# Editing an antibody Fv against a cyclophilin TM1367-like protein

The binder covers a surface made of aromatic and aliphatic side chains on strands, with neighbouring loops and a few helical and charged residues. That surface belongs to a cyclophilin TM1367-like domain-containing protein from an unclassified Desulfotomaculum, and the sequence here may be just one domain.

Target: MKIIIESGASSWQATINQTPTGQLIFEALPFKCTANRWGKEIYFIIPVAADLEPGSTNVVSKGDLGYWPTGNAFCIFFGATPISEGNKIVAASAVNIFGSIAGDLESLDQVADGDEIYVKKA

Starting Fv: VH: QVQLVESGGGVVQPGRSLRLSCAASGFTFSKYSMHWVRQTPDRGLEWVAIIMHDGGIKFYADSVKGRFTISRDNYKNTLYLQMNSLRAEDTAVYFCARDQGPIFPSGYLDYWGQGTLVTVSS VL: DIQMTQSPSTLSASVGDRVTITCRASQSINNQLAWYQQKPGKAPKLLIYKASKLETGVPSRFSGSGSGTEFTLTISGLQPDDFVTYYCLQTGDRFTFGQGTKVEIK

The two are predicted to dock like this:
Amino acid sequence: MKIIIESGASSWQATINQTPTGQLIFEALPFKCTANRWGKEIYFIIPVAADLEPGSTNVVSKGDLGYWPTGNAFCIFFGATPISEGNKIVAASAVNIFGSIAGDLESLDQVADGDEIYVKKA
Amino acid sequence: QVQLVESGGGVVQPGRSLRLSCAASGFTFSKYSMHWVRQTPDRGLEWVAIIMHDGGIKFYADSVKGRFTISRDNYKNTLYLQMNSLRAEDTAVYFCARDQGPIFPSGYLDYWGQGTLVTVSS
Amino acid sequence: DIQMTQSPSTLSASVGDRVTITCRASQSINNQLAWYQQKPGKAPKLLIYKASKLETGVPSRFSGSGSGTEFTLTISGLQPDDFVTYYCLQTGDRFTFGQGTKVEIK
């Protein structure tokens, strides 16, 4: 399932997987939210409730899309968070990995804390 | 009103241990990540450690990793710093500080205690 | 690790002056920077977060700007209580304070 993430004049394509969380998020699109930064992570609150799934993790990969149940947050990981060590990207809590973002991950760094972010079906 | 009150500072010999406490009131302690920060006249402010609101993840400055342990008791609204194998360079005023939250860590420290002095000397 | 270079170390000024304090990060941190004020014998007080957002209850004579690697705190119309020390804090990769700037009365 393909989606588009937009902020300002920039956009990124992503793929949502077949997990229960992924299906719930896709069905609830579009979202218009305010971005938050946590190092090289962008996150925002979405109107989706889901529990932690088997395979949830707090060590993630570049390009992962994660869902954090406690915060109802859509998370985009594109590099180290403030609590990451070595080559690992460490989330603040375990997340459900529900997709991956494609393309130029480094351009995500232009999204500032407080910027508008828009997520829609492709 | 938010209040943070540190205690447990004192004079100790190198190699010994000390436990600091930070009593929190005026907010829902269990919803906020918490930090320890220390200060000396010659080195200024140095971040020491963070603990997530639920106690799940802890992260330390390299200078204290393996020697210090941050912990919390959300029933007693108390933050702790266990300091082992103390060195002269650990001499500082230690502050507890609240992450701006709630829930999501940001690293912006909006409320601080008054500090407690730790002196490590022969 | 991100290094923060804060300048100047000491700044002399008069009541009513406009002053700027600069922090420079060794790598881009976008807008993940805060400014703190610390009066003698007191804990630091948050003034600015997200590089430019004024914390509740902070006077409007304080303002922050910058993104990426260079950030400024501006105090427009210094008051007697402003002759104290200021620190920046980066939160983009771990947590690093600048060395501080003491603002002294001329």

All structures and outcomes here are computed, with each effect coming from a comparison of predicted interfaces rather than a measurement. Numbering is sequential along each chain and follows no antibody scheme. Binder residues are marked HC (heavy chain) or LC (light chain), and unmarked residues are the target's. Each round edits the best design so far, called the reference.

## Round 1: HC Pro105Tyr + LC Phe95Val

Predicted binding under this pair is severely impaired. In the reference, HC Pro105 in CDR-H3 rests against Trp38 and Ala92, while LC Phe95 in CDR-L3 meets Trp38 and Pro82. The variant yields no reliable bound arrangement, so there are no new contacts to read. Tyrosine may crowd the site or relax the loop, and valine removes aromatic surface, but the effects can't be separated.

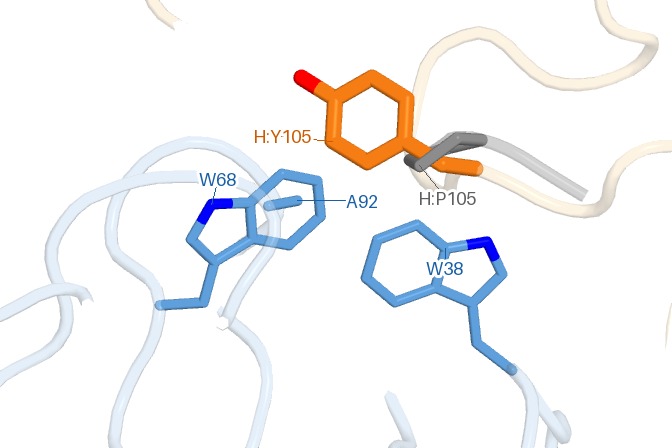
HC Pro105Tyr near Trp38, Trp68 and Ala92, with the old side chain gray, the new one orange and target residues blue. Only one of the repeated predictions is pictured each time, with dashes for its possible hydrogen bonds; the text goes by what most predictions agree on, which may be fewer bonds.

## Round 2: LC Asp93Glu

The variant's modelled affinity seems about the same as the reference's. This CDR-L3 residue only grazes Pro82 in either form, so lengthening the acid probably has little to act on. The edit isn't kept.

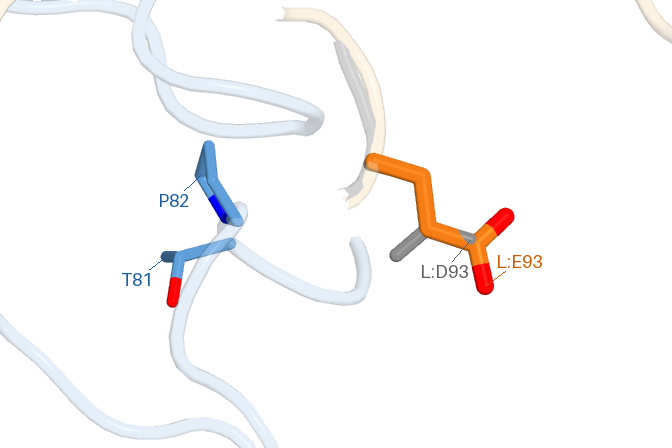
LC Asp93Glu with target Thr81 and Pro82.

## Round 3: LC Phe95Trp

Against the reference, predicted binding is roughly a tie. The larger ring keeps Pro82 and swaps Trp38 for Ile83. Meanwhile HC Met52 reaches Trp38, and the HC Pro105 backbone hydrogen-bonds to it. This looks like an even trade within a nonpolar patch, and phenylalanine stays.

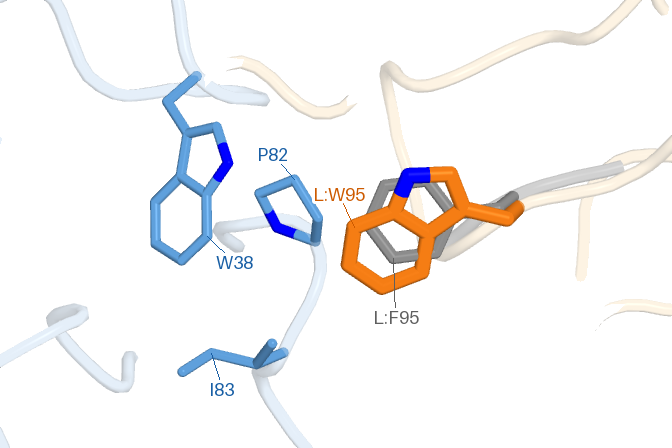
LC Phe95Trp with target Trp38, Pro82 and Ile83.

## Round 4: HC Gly107Gln + HC Tyr108Phe

Binding is predicted to be heavily impaired by these CDR-H3 edits. The glycine only skims Trp38, whereas glutamine presses against Trp38 and Pro82. HC108 loses its hydroxyl and its faint contact with Asp113. Elsewhere, HC Ile103 gains Thr70 and the HC Pro105 backbone bonds to Trp38, but CDR-L1 lets go of Arg37, Asp109 and Ala112.

A side chain replacing glycine might strain the loop or shift the Fv, though neither edit is tested alone. The reference stands.

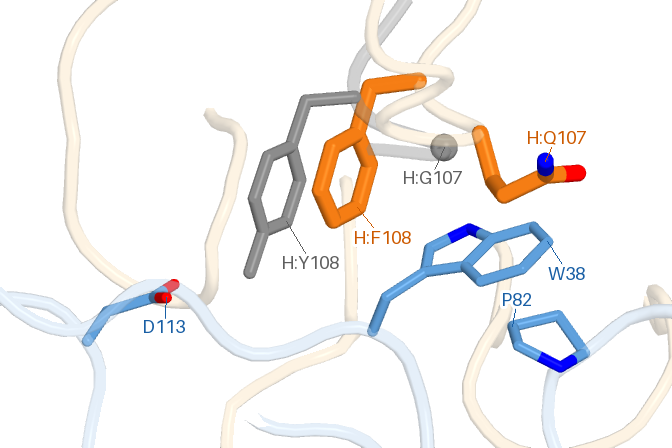
HC Gly107Gln + HC Tyr108Phe with target Trp38, Pro82 and Asp113.

## Round 5: HC Ile57Arg + LC Lys50Arg

The variant's affinity appears lower than the reference's in the prediction. HC57 in CDR-H2 gives up Ala92, hydrogen-bonds to Asn58 and lies against Ile83, which HC Met52 loses. LC50 in CDR-L2 keeps its salt bridge with Asp113 and adds a hydrogen bond to Asn36.

Polar bonds must repay the cost of shedding water, and these may not make up for the disturbed nonpolar packing. Both edits are dropped.

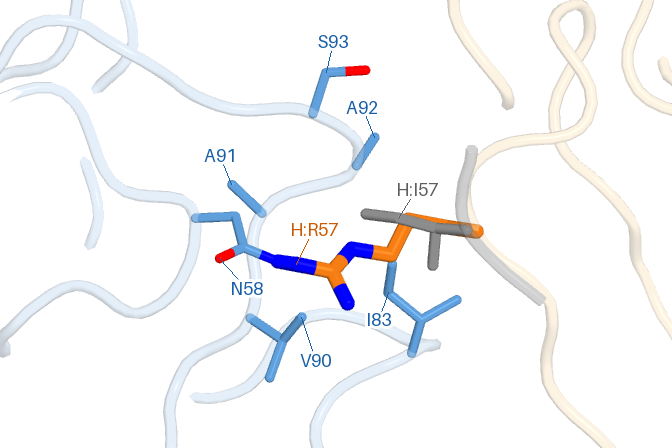
HC Ile57Arg with target Asn58, Ile83, Val90, Ala91, Ala92 and Ser93.

## Round 6: HC Lys58Thr + HC Phe104Gln

On predicted binding, the advantage goes to the reference. HC58 in CDR-H2 has no lasting target contact either way. HC Phe104 in CDR-H3, however, nestles among Tyr43, Ile45, Trp68, Gly71 and Ala73, and glutamine keeps only Tyr43 and Trp68. A polar amide in this largely hydrophobic pocket is the likelier culprit, although the pair doesn't isolate it.

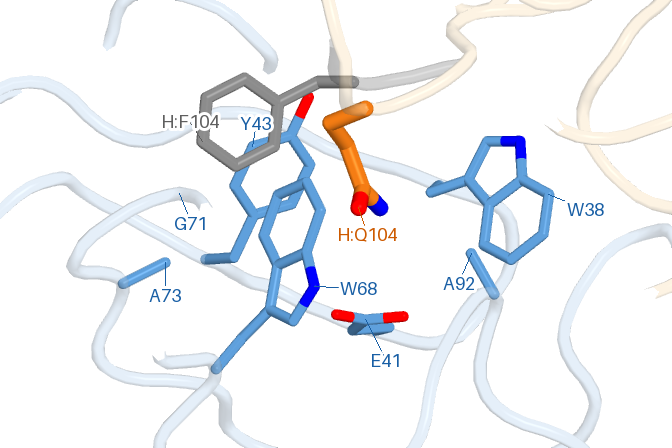
HC Phe104Gln with target Trp38, Glu41, Tyr43, Trp68, Gly71, Ala73 and Ala92.

## Round 7: HC Ile103Leu + LC Gly92Tyr

Modelled binding under this pair is improved. Leucine in CDR-H3 keeps isoleucine's contact with Trp68 and extends to Thr70. In CDR-L3, the glycine only brushes Gly39 and Pro82, while tyrosine lies over Gly39 and hydrogen-bonds to Asp109. A target glycine leaves backbone exposed, which can suit a flat ring.

The HC Pro105 backbone also bonds to Trp38 and LC Phe95 gains Ile83, while CDR-L1 releases Arg37, Asp109 and Ala112. The edits share the credit, and both enter the reference.

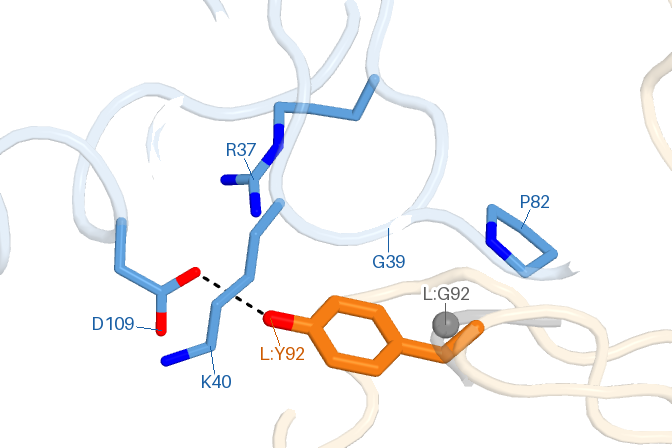
LC Gly92Tyr with target Arg37, Gly39, Lys40, Pro82 and Asp109.

## Round 8: LC Lys50His + LC Tyr92Arg

Compared with the new reference, the variant's expected affinity is lower. Histidine reduces the Asp113 salt bridge to a hydrogen bond. Arginine forms a salt bridge with Asp109 but brings positive charge close to Arg37 and Lys40. The hydrogen bonds from LC Gln32 to Gly39 and from HC Pro105 to Trp38 also go, although CDR-L1 recovers other contacts.

Repulsion and weaker pairing with Asp113 are both plausible causes. Neither edit is kept.

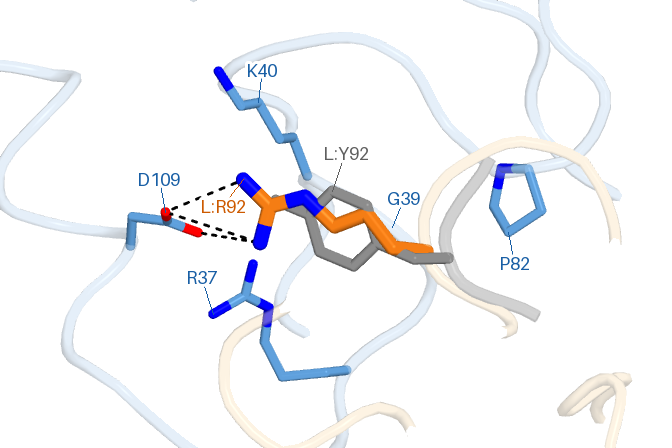
LC Tyr92Arg with target Arg37, Gly39, Lys40, Pro82 and Asp109.

## Round 9: LC Arg94His

Set against the reference, the variant has the advantage in predicted binding. This CDR-L3 position keeps its backbone-to-backbone hydrogen bond with Pro82, and histidine adds a bond to the Ser84 backbone. The compact ring probably places a polar atom where the long arginine doesn't. As a lone edit it earns the credit, and it is carried forward.

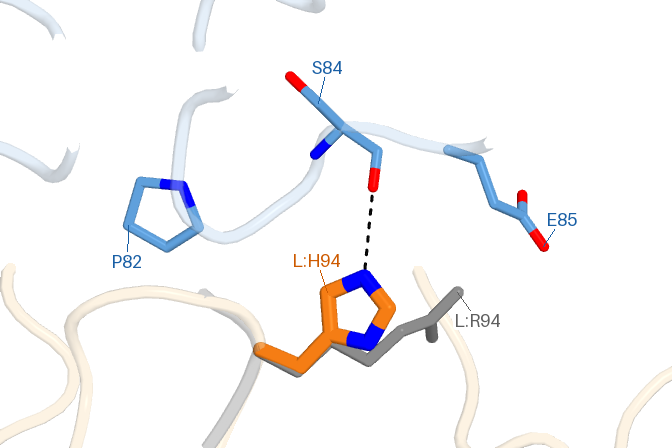
LC Arg94His with target Pro82, Ser84 and Glu85.

## Round 10: HC Ile50Leu + LC Asn31Ser

Binding is computed to be impaired here. HC50 in CDR-H2 stays at the fringe of Ile83, and LC31 in CDR-L1 loses a faint contact with Asp113. The larger changes are indirect: HC Met52 loses Ile83, HC Ile57 shifts from Asn58 to Ile83, and HC Leu103 leaves Trp68, while HC Phe104 gains Trp38 and Ala92. These peripheral residues may help position their neighbours, but the cause is unclear. The reference stays.

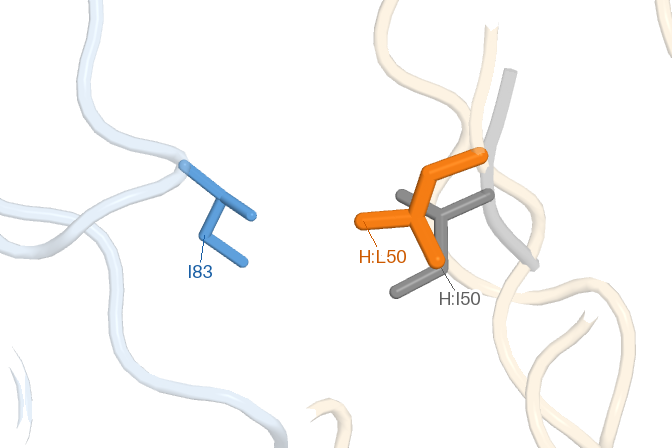
HC Ile50Leu with target Ile83.

## Round 11: LC Asn30Trp + LC Thr91Ile

Predicted affinity seems lower for the variant than for the reference. In CDR-L1, tryptophan replaces a glancing contact with Arg37 by packing against Gln110 and Ala112. LC91 in CDR-L3 remains marginal to Pro82. LC Gln32 swaps its bond to the Gly39 backbone for one to Asp113, and the HC Ser106 backbone bonds to Trp38. The added bulk may displace CDR-L1, though the contacts give no firm explanation. Both edits are discarded.

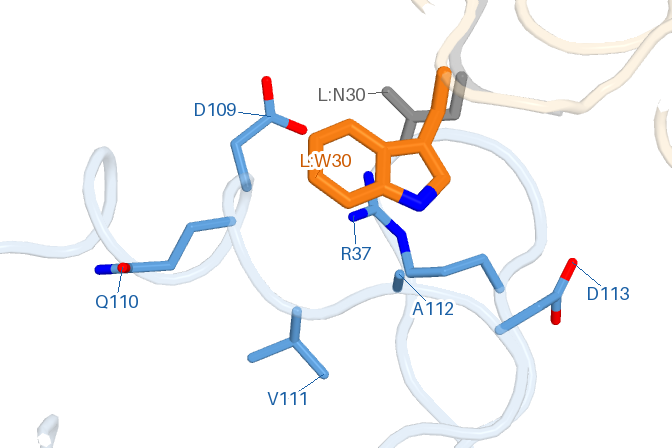
LC Asn30Trp with target Arg37, Asp109, Gln110, Val111, Ala112 and Asp113.

## Round 12: HC His53Phe + HC Ile57Val

Between this CDR-H2 pair and the reference, predicted binding favors the variant. Histidine hardly reaches Trp68, whereas phenylalanine settles against Trp68 and Thr70, the residues HC Leu103 also covers. Valine keeps Asn58 and Ala92 but gives up Ser93. Fuller nonpolar coverage of Trp68 is an appealing explanation, though valine's share is unknown. Both edits join the reference.

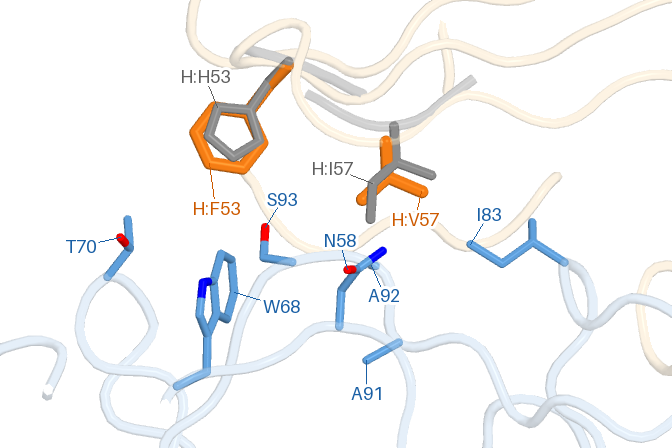
HC His53Phe + HC Ile57Val with target Asn58, Trp68, Thr70, Ile83, Ala91, Ala92 and Ser93.

## Round 13: HC Phe104Tyr

Predicted binding under this edit is impaired. Tyrosine keeps Tyr43, Trp68 and Gly71 and hydrogen-bonds to the Gly71 backbone, but it loses Ile45 and Ala73, just as glutamine does. The hydroxyl probably moves the ring away from those nonpolar side chains, at a cost the new bond doesn't cover. Phenylalanine stays.

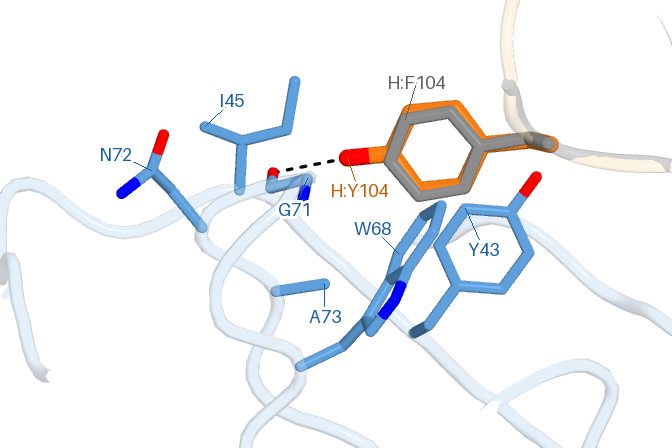
HC Phe104Tyr with target Tyr43, Ile45, Trp68, Gly71, Asn72 and Ala73.

## Round 14: HC Phe59Trp

The variant's modelled affinity looks far lower than the reference's. Both rings at this CDR-H2 position contact Ile83 and Glu85, so the direct partners don't explain it. Elsewhere, HC Val57 loses Asn58, LC Gln32 loses Trp38, and LC His94 loses its Ser84 bond, while CDR-L1 regains Arg37, Asp109 and Ala112. That pattern suggests the bigger ring tilts the Fv. The edit is dropped.

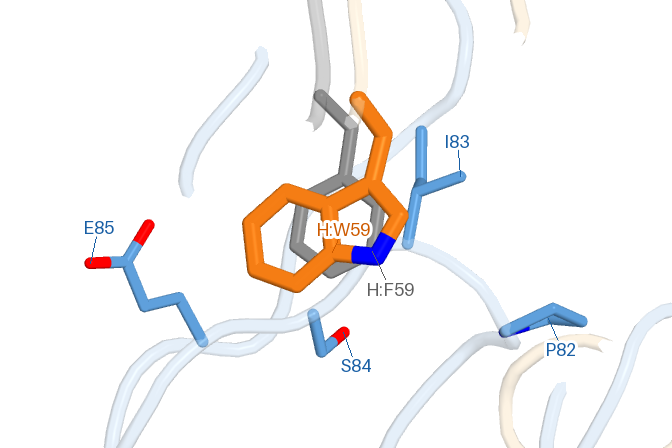
HC Phe59Trp with target Pro82, Ile83, Ser84 and Glu85.

## Round 15: LC Asp93Glu

Against the current reference, predicted binding is about level. Aspartate skims Thr81 and Pro82, and glutamate skims only Pro82. As in round 2, the acid's length seems to matter little, and aspartate remains.

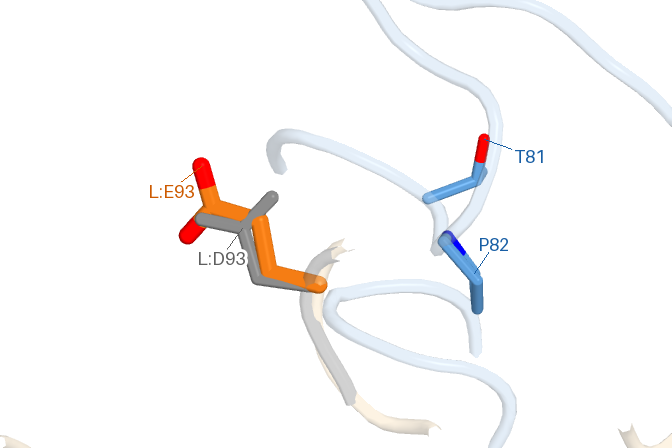
LC Asp93Glu with target Thr81 and Pro82.

## Round 16: HC Phe59Trp + HC Pro105Trp

Binding under this pair is predicted to be severely impaired. No dependable complex emerges, so the fate of the Ile83 and Glu85 contacts at HC59, and the Trp38 and Ala92 contacts at HC105, can't be read. HC Phe59Trp is costly alone but still gives a defined complex. Together with round 1, that suggests a large aromatic fits poorly at HC105. The reference is unchanged.

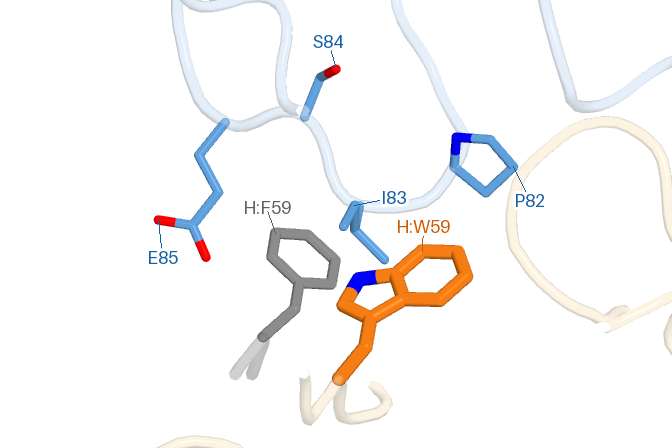
HC Phe59Trp with target Pro82, Ile83, Ser84 and Glu85.

## Round 17: HC Phe104Leu + LC Thr91Ile

Expected affinity is much lower for the variant than for the reference. Leucine holds Tyr43 and Trp68 but loses Ile45, Gly71 and Ala73, and LC Ile91 only brushes Gly39 and Pro82. HC Pro105 and LC Gln32 also lose their hold on Trp38 through a backbone bond and packing, respectively.

Hydrophobicity alone seems insufficient at HC104, where the ring's size and shape probably count too. LC Thr91Ile may add to the loss, since it also appears in round 11. Neither edit is kept.

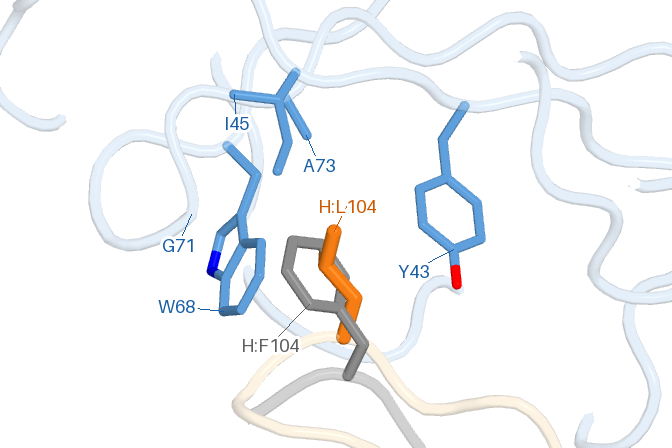
HC Phe104Leu with target Tyr43, Ile45, Trp68, Gly71 and Ala73.

## The resulting design

The best design overall comes from round 12 and carries HC His53Phe + HC Ile57Val + HC Ile103Leu + LC Gly92Tyr + LC Arg94His. Its predicted binding is far better than the starting Fv's, and its interface is modelled with confidence.

Final Fv: VH: QVQLVESGGGVVQPGRSLRLSCAASGFTFSKYSMHWVRQTPDRGLEWVAIIMFDGGVKFYADSVKGRFTISRDNYKNTLYLQMNSLRAEDTAVYFCARDQGPLFPSGYLDYWGQGTLVTVSS VL: DIQMTQSPSTLSASVGDRVTITCRASQSINNQLAWYQQKPGKAPKLLIYKASKLETGVPSRFSGSGSGTEFTLTISGLQPDDFVTYYCLQTYDHFTFGQGTKVEIK

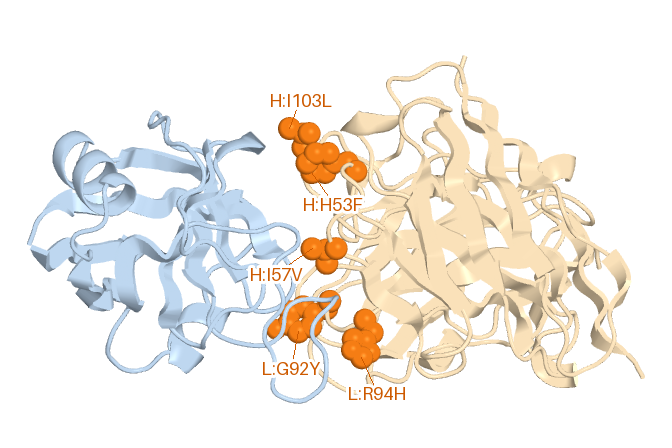
The whole final complex, with the target pale blue, the binder pale orange and side chains that differ from the start as orange spheres.

## What this target wants

The predictions favor phenylalanine at HC104, filling the pocket of Tyr43, Ile45, Trp68, Gly71 and Ala73. Every replacement tried there loses Ile45 and Ala73. Beside it, they favor nonpolar cover for Trp68 and Thr70 from HC Phe53 and HC Leu103, and a compact HC Pro105 against Trp38 and Ala92. HC Met52 and a small aliphatic residue at HC57 complete the packing around Ala92.

Along the loop from Pro82 to Glu85, the models favor phenylalanine at HC59, an aromatic at LC95, and histidine at LC94 bonding to the target backbone. LC93 accepts either acid. Tyrosine at LC92 covers Gly39, although its Asp109 bond is absent from the final model. LC Gln32 bonds to the Gly39 backbone, and LC Lys50 pairs with Asp113.

The clearest things to avoid, by these predictions, are tyrosine at HC104 and tryptophan at HC59, each tested alone. Paired edits also argue against large aromatics at HC105, a side chain at HC107, arginine at HC57, and positive charge near Arg37 and Lys40. Extra contacts often accompany weaker predicted binding here, so the models favor additions that leave the existing packing in place.